Mutating a minibinder against a dephospho-CoA kinase domain-containing protein

The target was dephospho-CoA kinase domain containing, isoform CRA_c, from Amniota, and the sequence used may be a single domain of it. The site combined a helical surface, where nonpolar side chains lay among lysines and arginines, with neighbouring strands and loops.

Target sequence: MFLVGLTGGIASGKSSVIQVFQQLGCAVIDVDVIARHIVQPGCPAHRRIVEAFGTEVLLENGDINRKVLGDLIFNQPDRRQLLNSITHPEIRKEMMKETFKYFLRAGNVPTRLLVSTSF

The starting minibinder, 73 residues long: QMSLKEYVIAFLQKWFEFKEEVKKKAENGEIRNSSDIDKIIKLGAEKFYDLFPSFSKEEIEKIILQAFKELEQ

A model of the two together, with the target as the first chain:
């Protein structure tokens, strides 16, 4: 049994590394995928982002406009902390659920956690 | 406030400790089969609660229980 942590920026080729681990039969928890999912319309974090930053951060279809939101928090530590306070609890909840799902399914099967973040 | 990277590192450390504790309890007979799932849930909540400042231990237990229910699907 072993536990693997993987961190890196977008240019690090982490998607290829993740695929290799998946081909070896590792359970992979991709935090960047989780982060994108928990901000979709209908999720609590989406509503809270709109409440905190206004509808100006939305695309016409209701999705988060990542460029506009990124510009709003650029060099703004207080705004970045606010965004993190909205999203991190939802990310943490989903990480916990996914991790324990693999543990409960297989008993003591090793869970390999791959962390991929561009934030 | 932890960065997400710092959080993941702390989470992995707690995960390793949790797995070792479950293994010890299985070896000494405290956790024997699926009827002891509530003991695993409580141990998980106790090990991880300080990484979830927004949630009580009971809320963490519910998250772990939900993972089990989703697995049964």

All structures were computed, and whether a mutation strengthened, weakened or preserved binding was likewise calculated, not measured. Each variant was made from the baseline, meaning the best design up to that point.

1. S54I with L71I left the binder's predicted hold on the target looser than at the start. A loop serine became nonpolar, and a helix 3 leucine became β-branched, a shape that helices generally favor less. Neither design could be placed reliably on the target, so contacts offered no explanation.

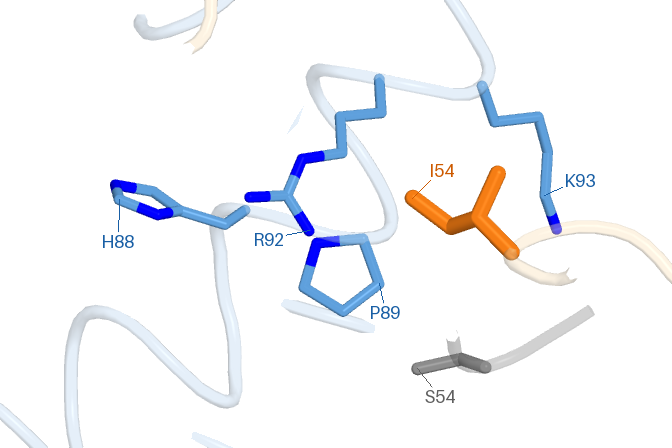
S54I is shown with target His88, Arg92 and Lys93, with the old side chain gray, the new one orange and target residues blue. Only one of the repeated predictions is pictured each time, with dashes for its possible hydrogen bonds; the description keeps to bonds found in a majority of the models.

2. After A67L and L71F, the predicted affinity was lower. Both mutations enlarged nonpolar side chains on binder helix 3, but the added bulk brought no dependable binding pose, and the starting design was kept.

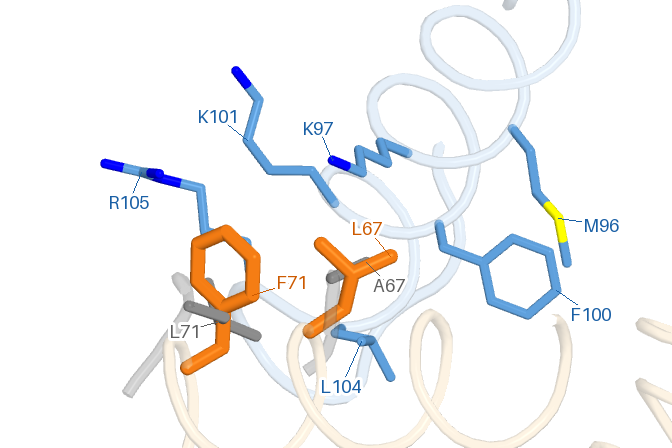
A67L and L71F are shown with target Lys97, Phe100, Lys101 and Leu104.

3. The computed affinity of the I63A, L71E variant came out behind the baseline. Binder helix 3 lost two large hydrophobic side chains and gained a negative charge. With the pose still uncertain, the cause stayed open.

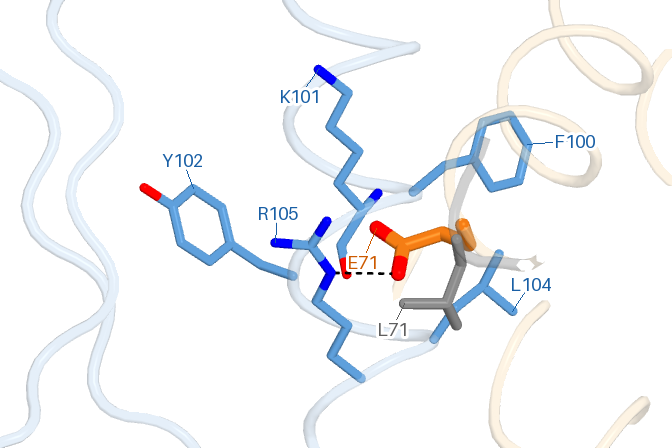
L71E is shown with target Lys101, Leu104 and Arg105.

4. With W15Q, K19I, P53Q and I64V, the binder was expected to bind less strongly. Helix 1 lost an aromatic ring and a charge, a loop lost its proline, and a helix 3 side chain shrank. There were no trustworthy contacts to interpret.

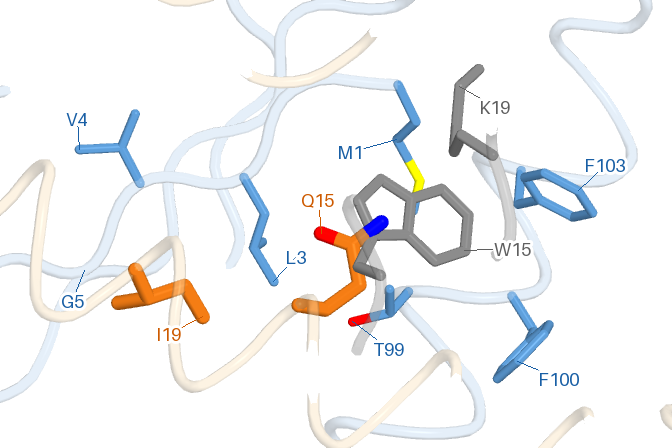
W15Q and K19I are shown with target Met1, Leu3, Thr99 and Phe103.

5. Binding after V8Y, V22L, I64M and A67D was predicted to be reduced. Two helix 1 side chains grew, while helix 3 took on a flexible methionine and an aspartate. The placement again went unresolved, and the baseline stood.

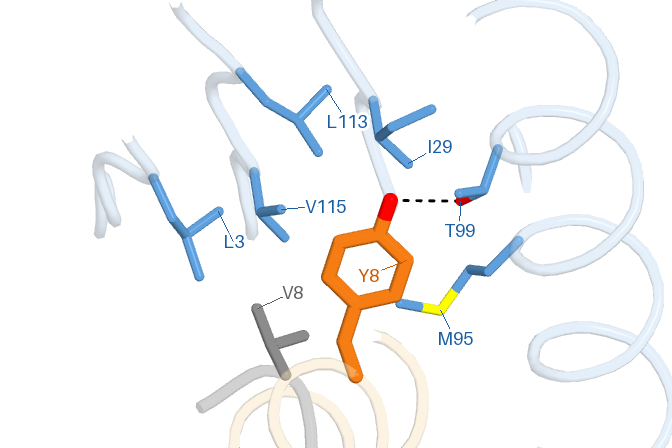
V8Y is shown with target Leu3, Met95, Leu113 and Val115.

6. L4I and K19H left the modelled affinity far higher, and the binder now had a well-defined pose. On helix 1, Ile4 lay against target His88 and Phe119, while His19 met target Met1, Val109 and Thr111. A compact, mostly neutral histidine may have suited that uncharged patch better than lysine, although neither mutation was tested alone. Both were carried forward.

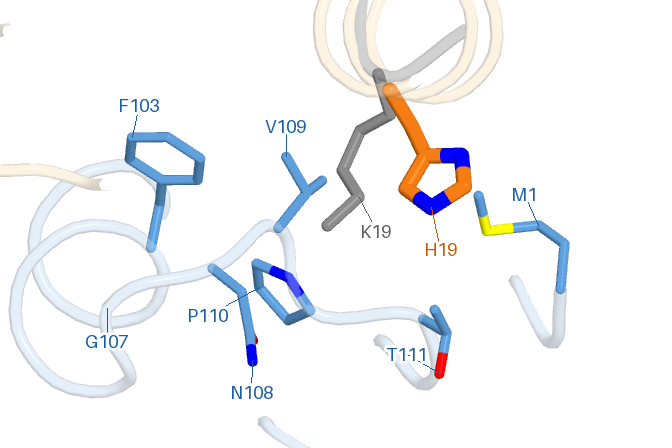
K19H is shown with target Met1, Phe103, Val109 and Thr111.

7. F18L, H19Y, A67D and E70Q loosened the predicted hold relative to the new baseline. Binder Phe18 had touched target Phe100, His19 had occupied the patch around target Met1, and Ala67 had rested against target Lys97. Binder Glu70 had formed salt bridges with target Lys97 and Lys101, which a neutral glutamine could not reproduce. The variant had no reliable pose, and any of the four mutations could have contributed.

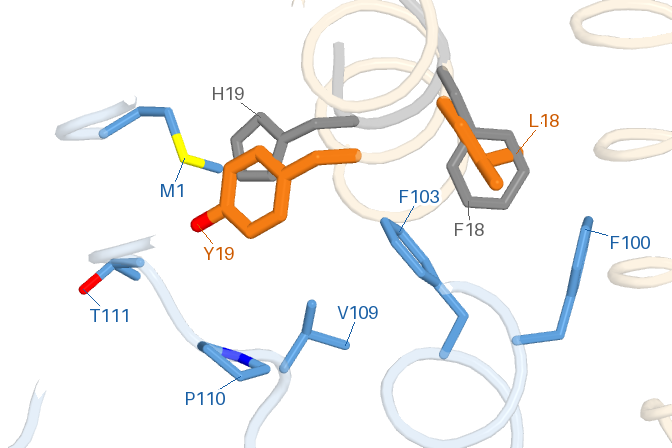
H19Y and F18L are shown with target Met1, Phe100, Phe103 and Val109.

8. After K5N and A67N, the computed affinity was far lower, and the pose became uncertain. Lys5, on binder helix 1, had only grazed target Thr7 and Phe119, whereas Ala67 had sat against target Lys97. Asparagine is a poor helix former, so it may have unsettled either helix or fitted badly in alanine's place.

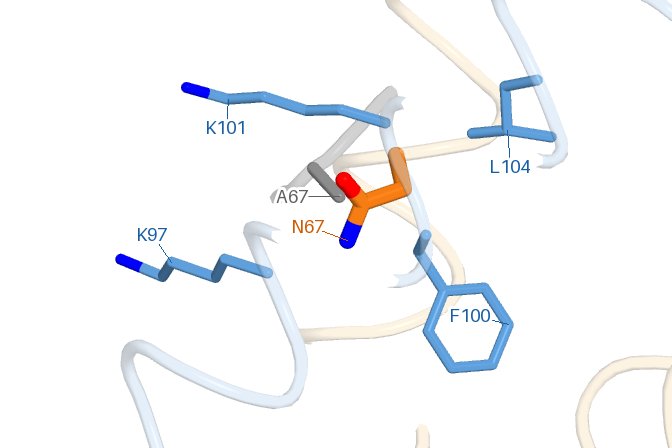
A67N is shown with target Lys97, Phe100, Lys101 and Leu104.

9. The I40F, F68L variant fell behind the baseline in predicted affinity. Ile40 on binder helix 2 had contacted target Phe103, and Phe68 on helix 3 had contacted target Leu104. Both replacements were still hydrophobic, suggesting that shape mattered, but no dependable pose was available to check this.

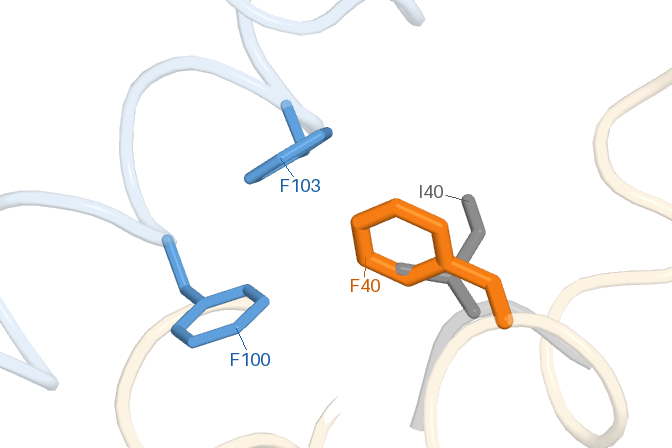
I40F is shown with target Phe100 and Phe103.

10. With A10S and W15F, the binder was predicted to bind more strongly. On helix 1, position 10 made no lasting target contact before or after. Trp15 had touched target Thr99, Phe100, Phe103, Val109, Pro110 and Leu113; of these, Phe15 kept Thr99 and Phe103, and it added Leu3 and Thr111. Binder Val8, His19 and Ile37 gained contacts with target Met95, Phe103 and Leu104, respectively, while binder Val22 left Val109 and Ile40 left Phe103. The smaller ring may have let the helices settle better, though its effect was not isolated. This variant became the baseline.

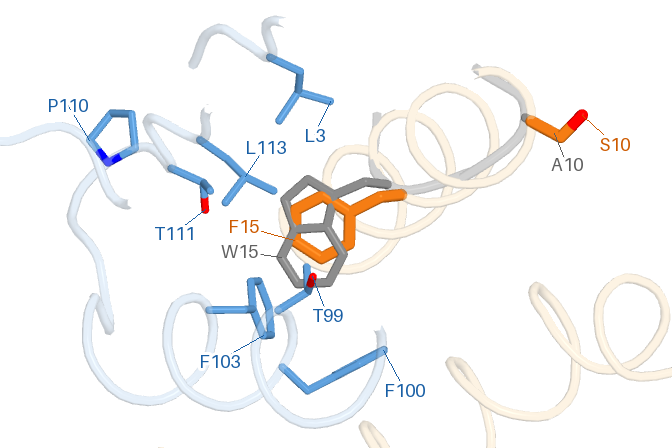
W15F and A10S are shown with target Leu3, Thr99, Phe103 and Thr111.

11. G44F, F52Y, Q66Y and E70D left the modelled hold looser. On binder helix 2, Phe44 pressed against target Met96 and Phe100, which glycine had only brushed, and other contacts formed elsewhere. However, Tyr52 in the loop lost target Lys93, Tyr66 lost Lys97, and the shorter Asp70 made neither of glutamate's salt bridges. Binder Phe11, Phe18 and Phe48 also parted from target Met95, Phe100 and Met96, respectively. These losses plausibly outweighed the gains.

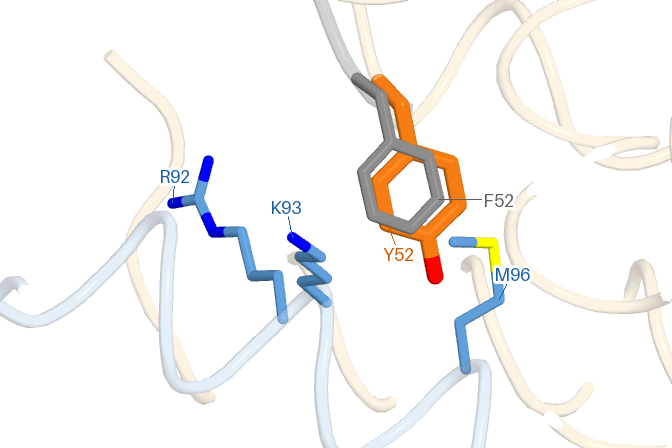
F52Y is shown with target Arg92, Lys93 and Met96.

12. After K5H, I9L, F55D and F68Y, the predicted affinity was higher. In the binder loop, Phe55 had leaned on target Lys93, and Asp55 now formed a salt bridge with it. The other positions behaved as before: His5 skimmed target Thr7 and Phe119, Leu9 had no steady partner, and Tyr68 lay on target Leu104. Binder Ile4 also reached target Ile91, and Tyr7 gained a hydrogen bond to the backbone of target Arg92. The charge pair was a plausible but unproven contributor. All four mutations were kept.

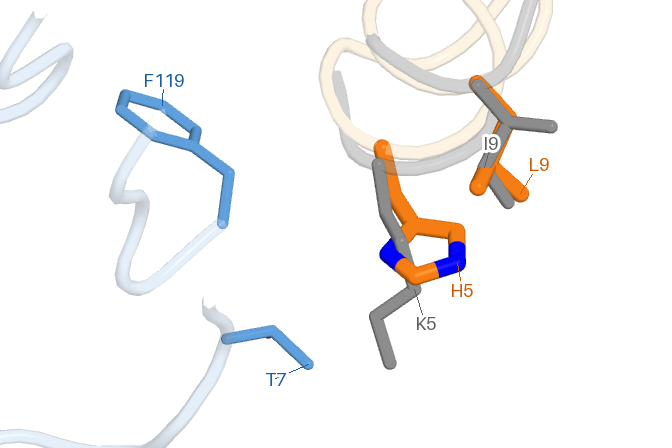
K5H and I9L are shown with target Thr7 and Phe119.

13. The computed affinity of the F11Y, F18L, I63V, Q66R variant trailed the baseline. On helix 1, Tyr11 traded packing against target Met95 for hydrogen bonds to its backbone and to Thr99. Leu18 kept target Phe100 but lost Phe103, Val63 added target Met96, and Arg66 stayed on target Lys97. Binder Met2 lost its backbone hydrogen bond to target Arg92, and Ile4 lost target Ile91 and Phe119. The new hydrogen bonds apparently did not repay these losses.

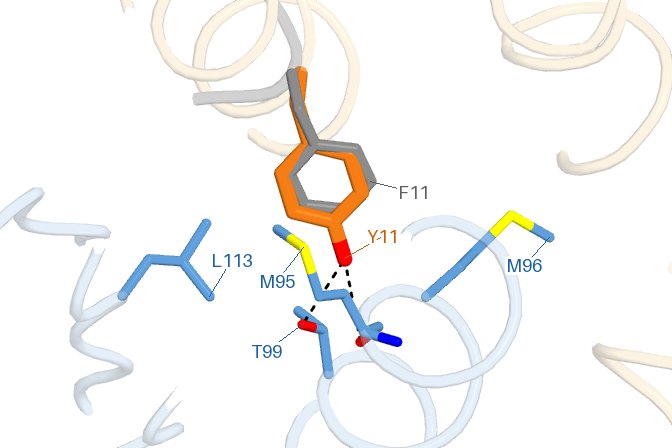
F11Y is shown with target Met95, Met96 and Thr99.

14. With E46K and Q66K, the binder was expected to bind less strongly. Position 46 on helix 2 had no steady target contact in either form, and Lys66 lost glutamine's contact with target Lys97. The pose shifted: binder Leu12 reached target Leu3 and Leu113 and Phe11 reached Phe100, while Ile4 left target Ile91, and Val8 and Phe11 left Met95. Extra positive charge may have been unwelcome near this lysine-rich site.

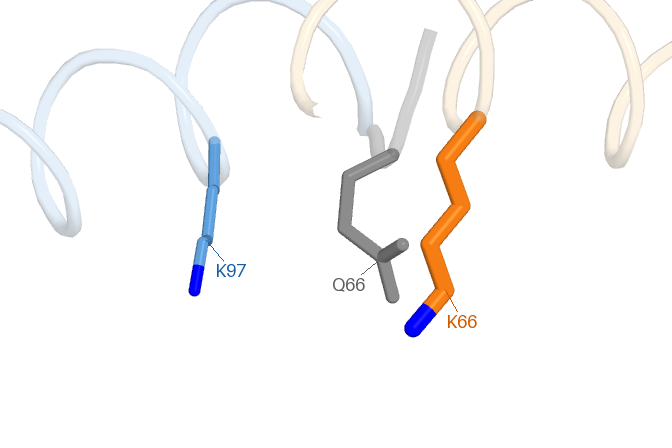
Q66K is shown with target Lys97.

15. Predicted binding after F15D, I40Y, F48W and E70V was greatly reduced, and no reliable pose remained. Aspartate put a charge where binder Phe15 had nestled among target Leu3, Thr99, Phe103 and Thr111, and valine could not replace the salt bridges of Glu70. Larger side chains also replaced Ile40, which had touched target Leu104, and Phe48, which had touched target Met96 and Phe100. Buried charge, lost pairing and crowding were all possible causes.

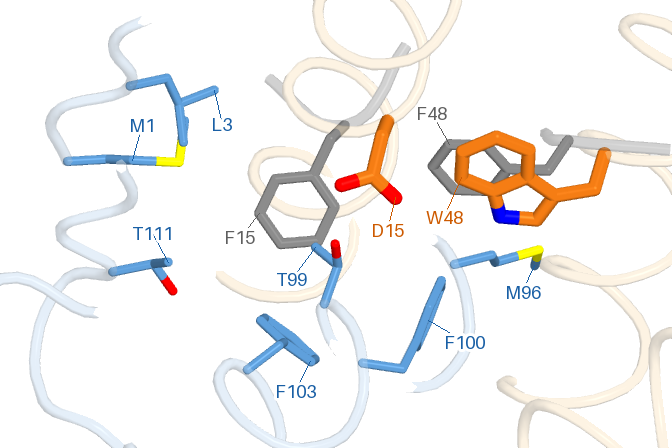
F15D and F48W, laid onto the earlier design's pose, are shown with target Leu3, Met96, Phe100 and Phe103.

16. Q13S and Q66K left the predicted hold about as it was. Position 13 on binder helix 1 had no steady target contact either way, and Lys66 rested against target Lys97 as glutamine had. The baseline was retained.

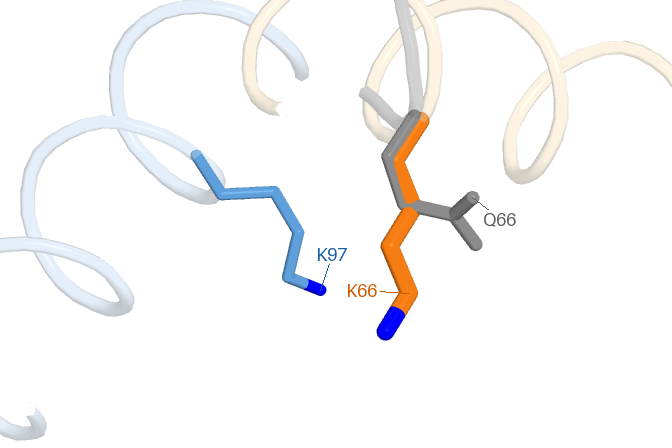
Q66K is shown with target Lys97.

17. After D50S and Q66K, the computed affinity was about the same, and the baseline again stood. Position 50 on binder helix 2 made no lasting target contact, and Lys66 kept its contact with target Lys97. Since Q66K was tolerated twice, the loss in variant 14 more likely arose from E46K or from the combined charge change.

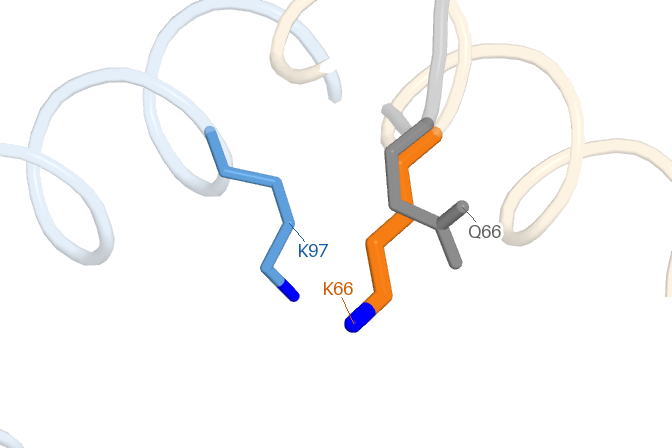
Q66K is shown with target Lys97.

The best design was variant 12, which carried L4I, K5H, I9L, A10S, W15F, K19H, F55D and F68Y. It was predicted to bind far better than the start, through a confidently modelled interface.

Final sequence: QMSIHEYVLSFLQKFFEFHEEVKKKAENGEIRNSSDIDKIIKLGAEKFYDLFPSDSKEEIEKIILQAYKELEQ

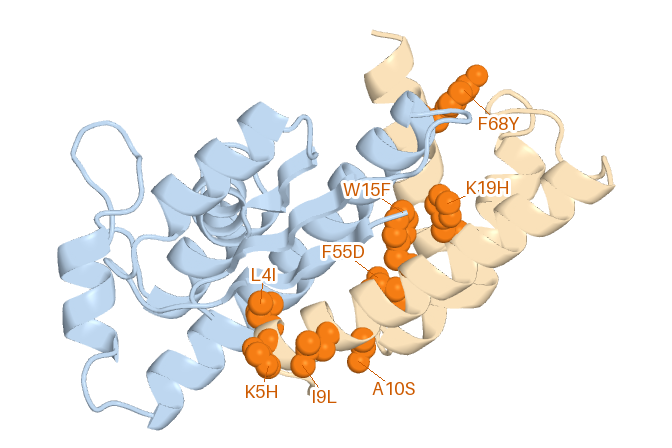
The final complex is shown with the target pale blue, the binder pale orange and side chains that differ from the start as orange spheres.

The predictions favored a hydrophobic, largely aromatic face over target Met95, Met96, Thr99, Phe100 and Phe103. Binder Phe11, Phe15, Phe18, Phe48 and Phe52 supplied the rings, supported by Val8, Val22, Ile60 and Ile64, while Ile37, Ile40, Tyr68 and Leu71 surrounded target Leu104. Along helix 1, the favored design placed a branched Ile4 by target His88, Ile91 and Phe119, and a compact His19 by target Met1 and Phe103.

Around that core, the predictions favored acidic side chains within reach of the target's lysines: Asp55 for Lys93, and Glu70 for Lys97 and Lys101. Binder Met2 and Tyr7 added hydrogen bonds to target Arg92. Because mutations always came in groups, the cautions were less certain than single tests would have made them. Still, predicted binding fell in every variant that enlarged Ala67, replaced Glu70 or Leu71, trimmed Phe18 to leucine, made position 15 polar or put an aromatic ring at position 40.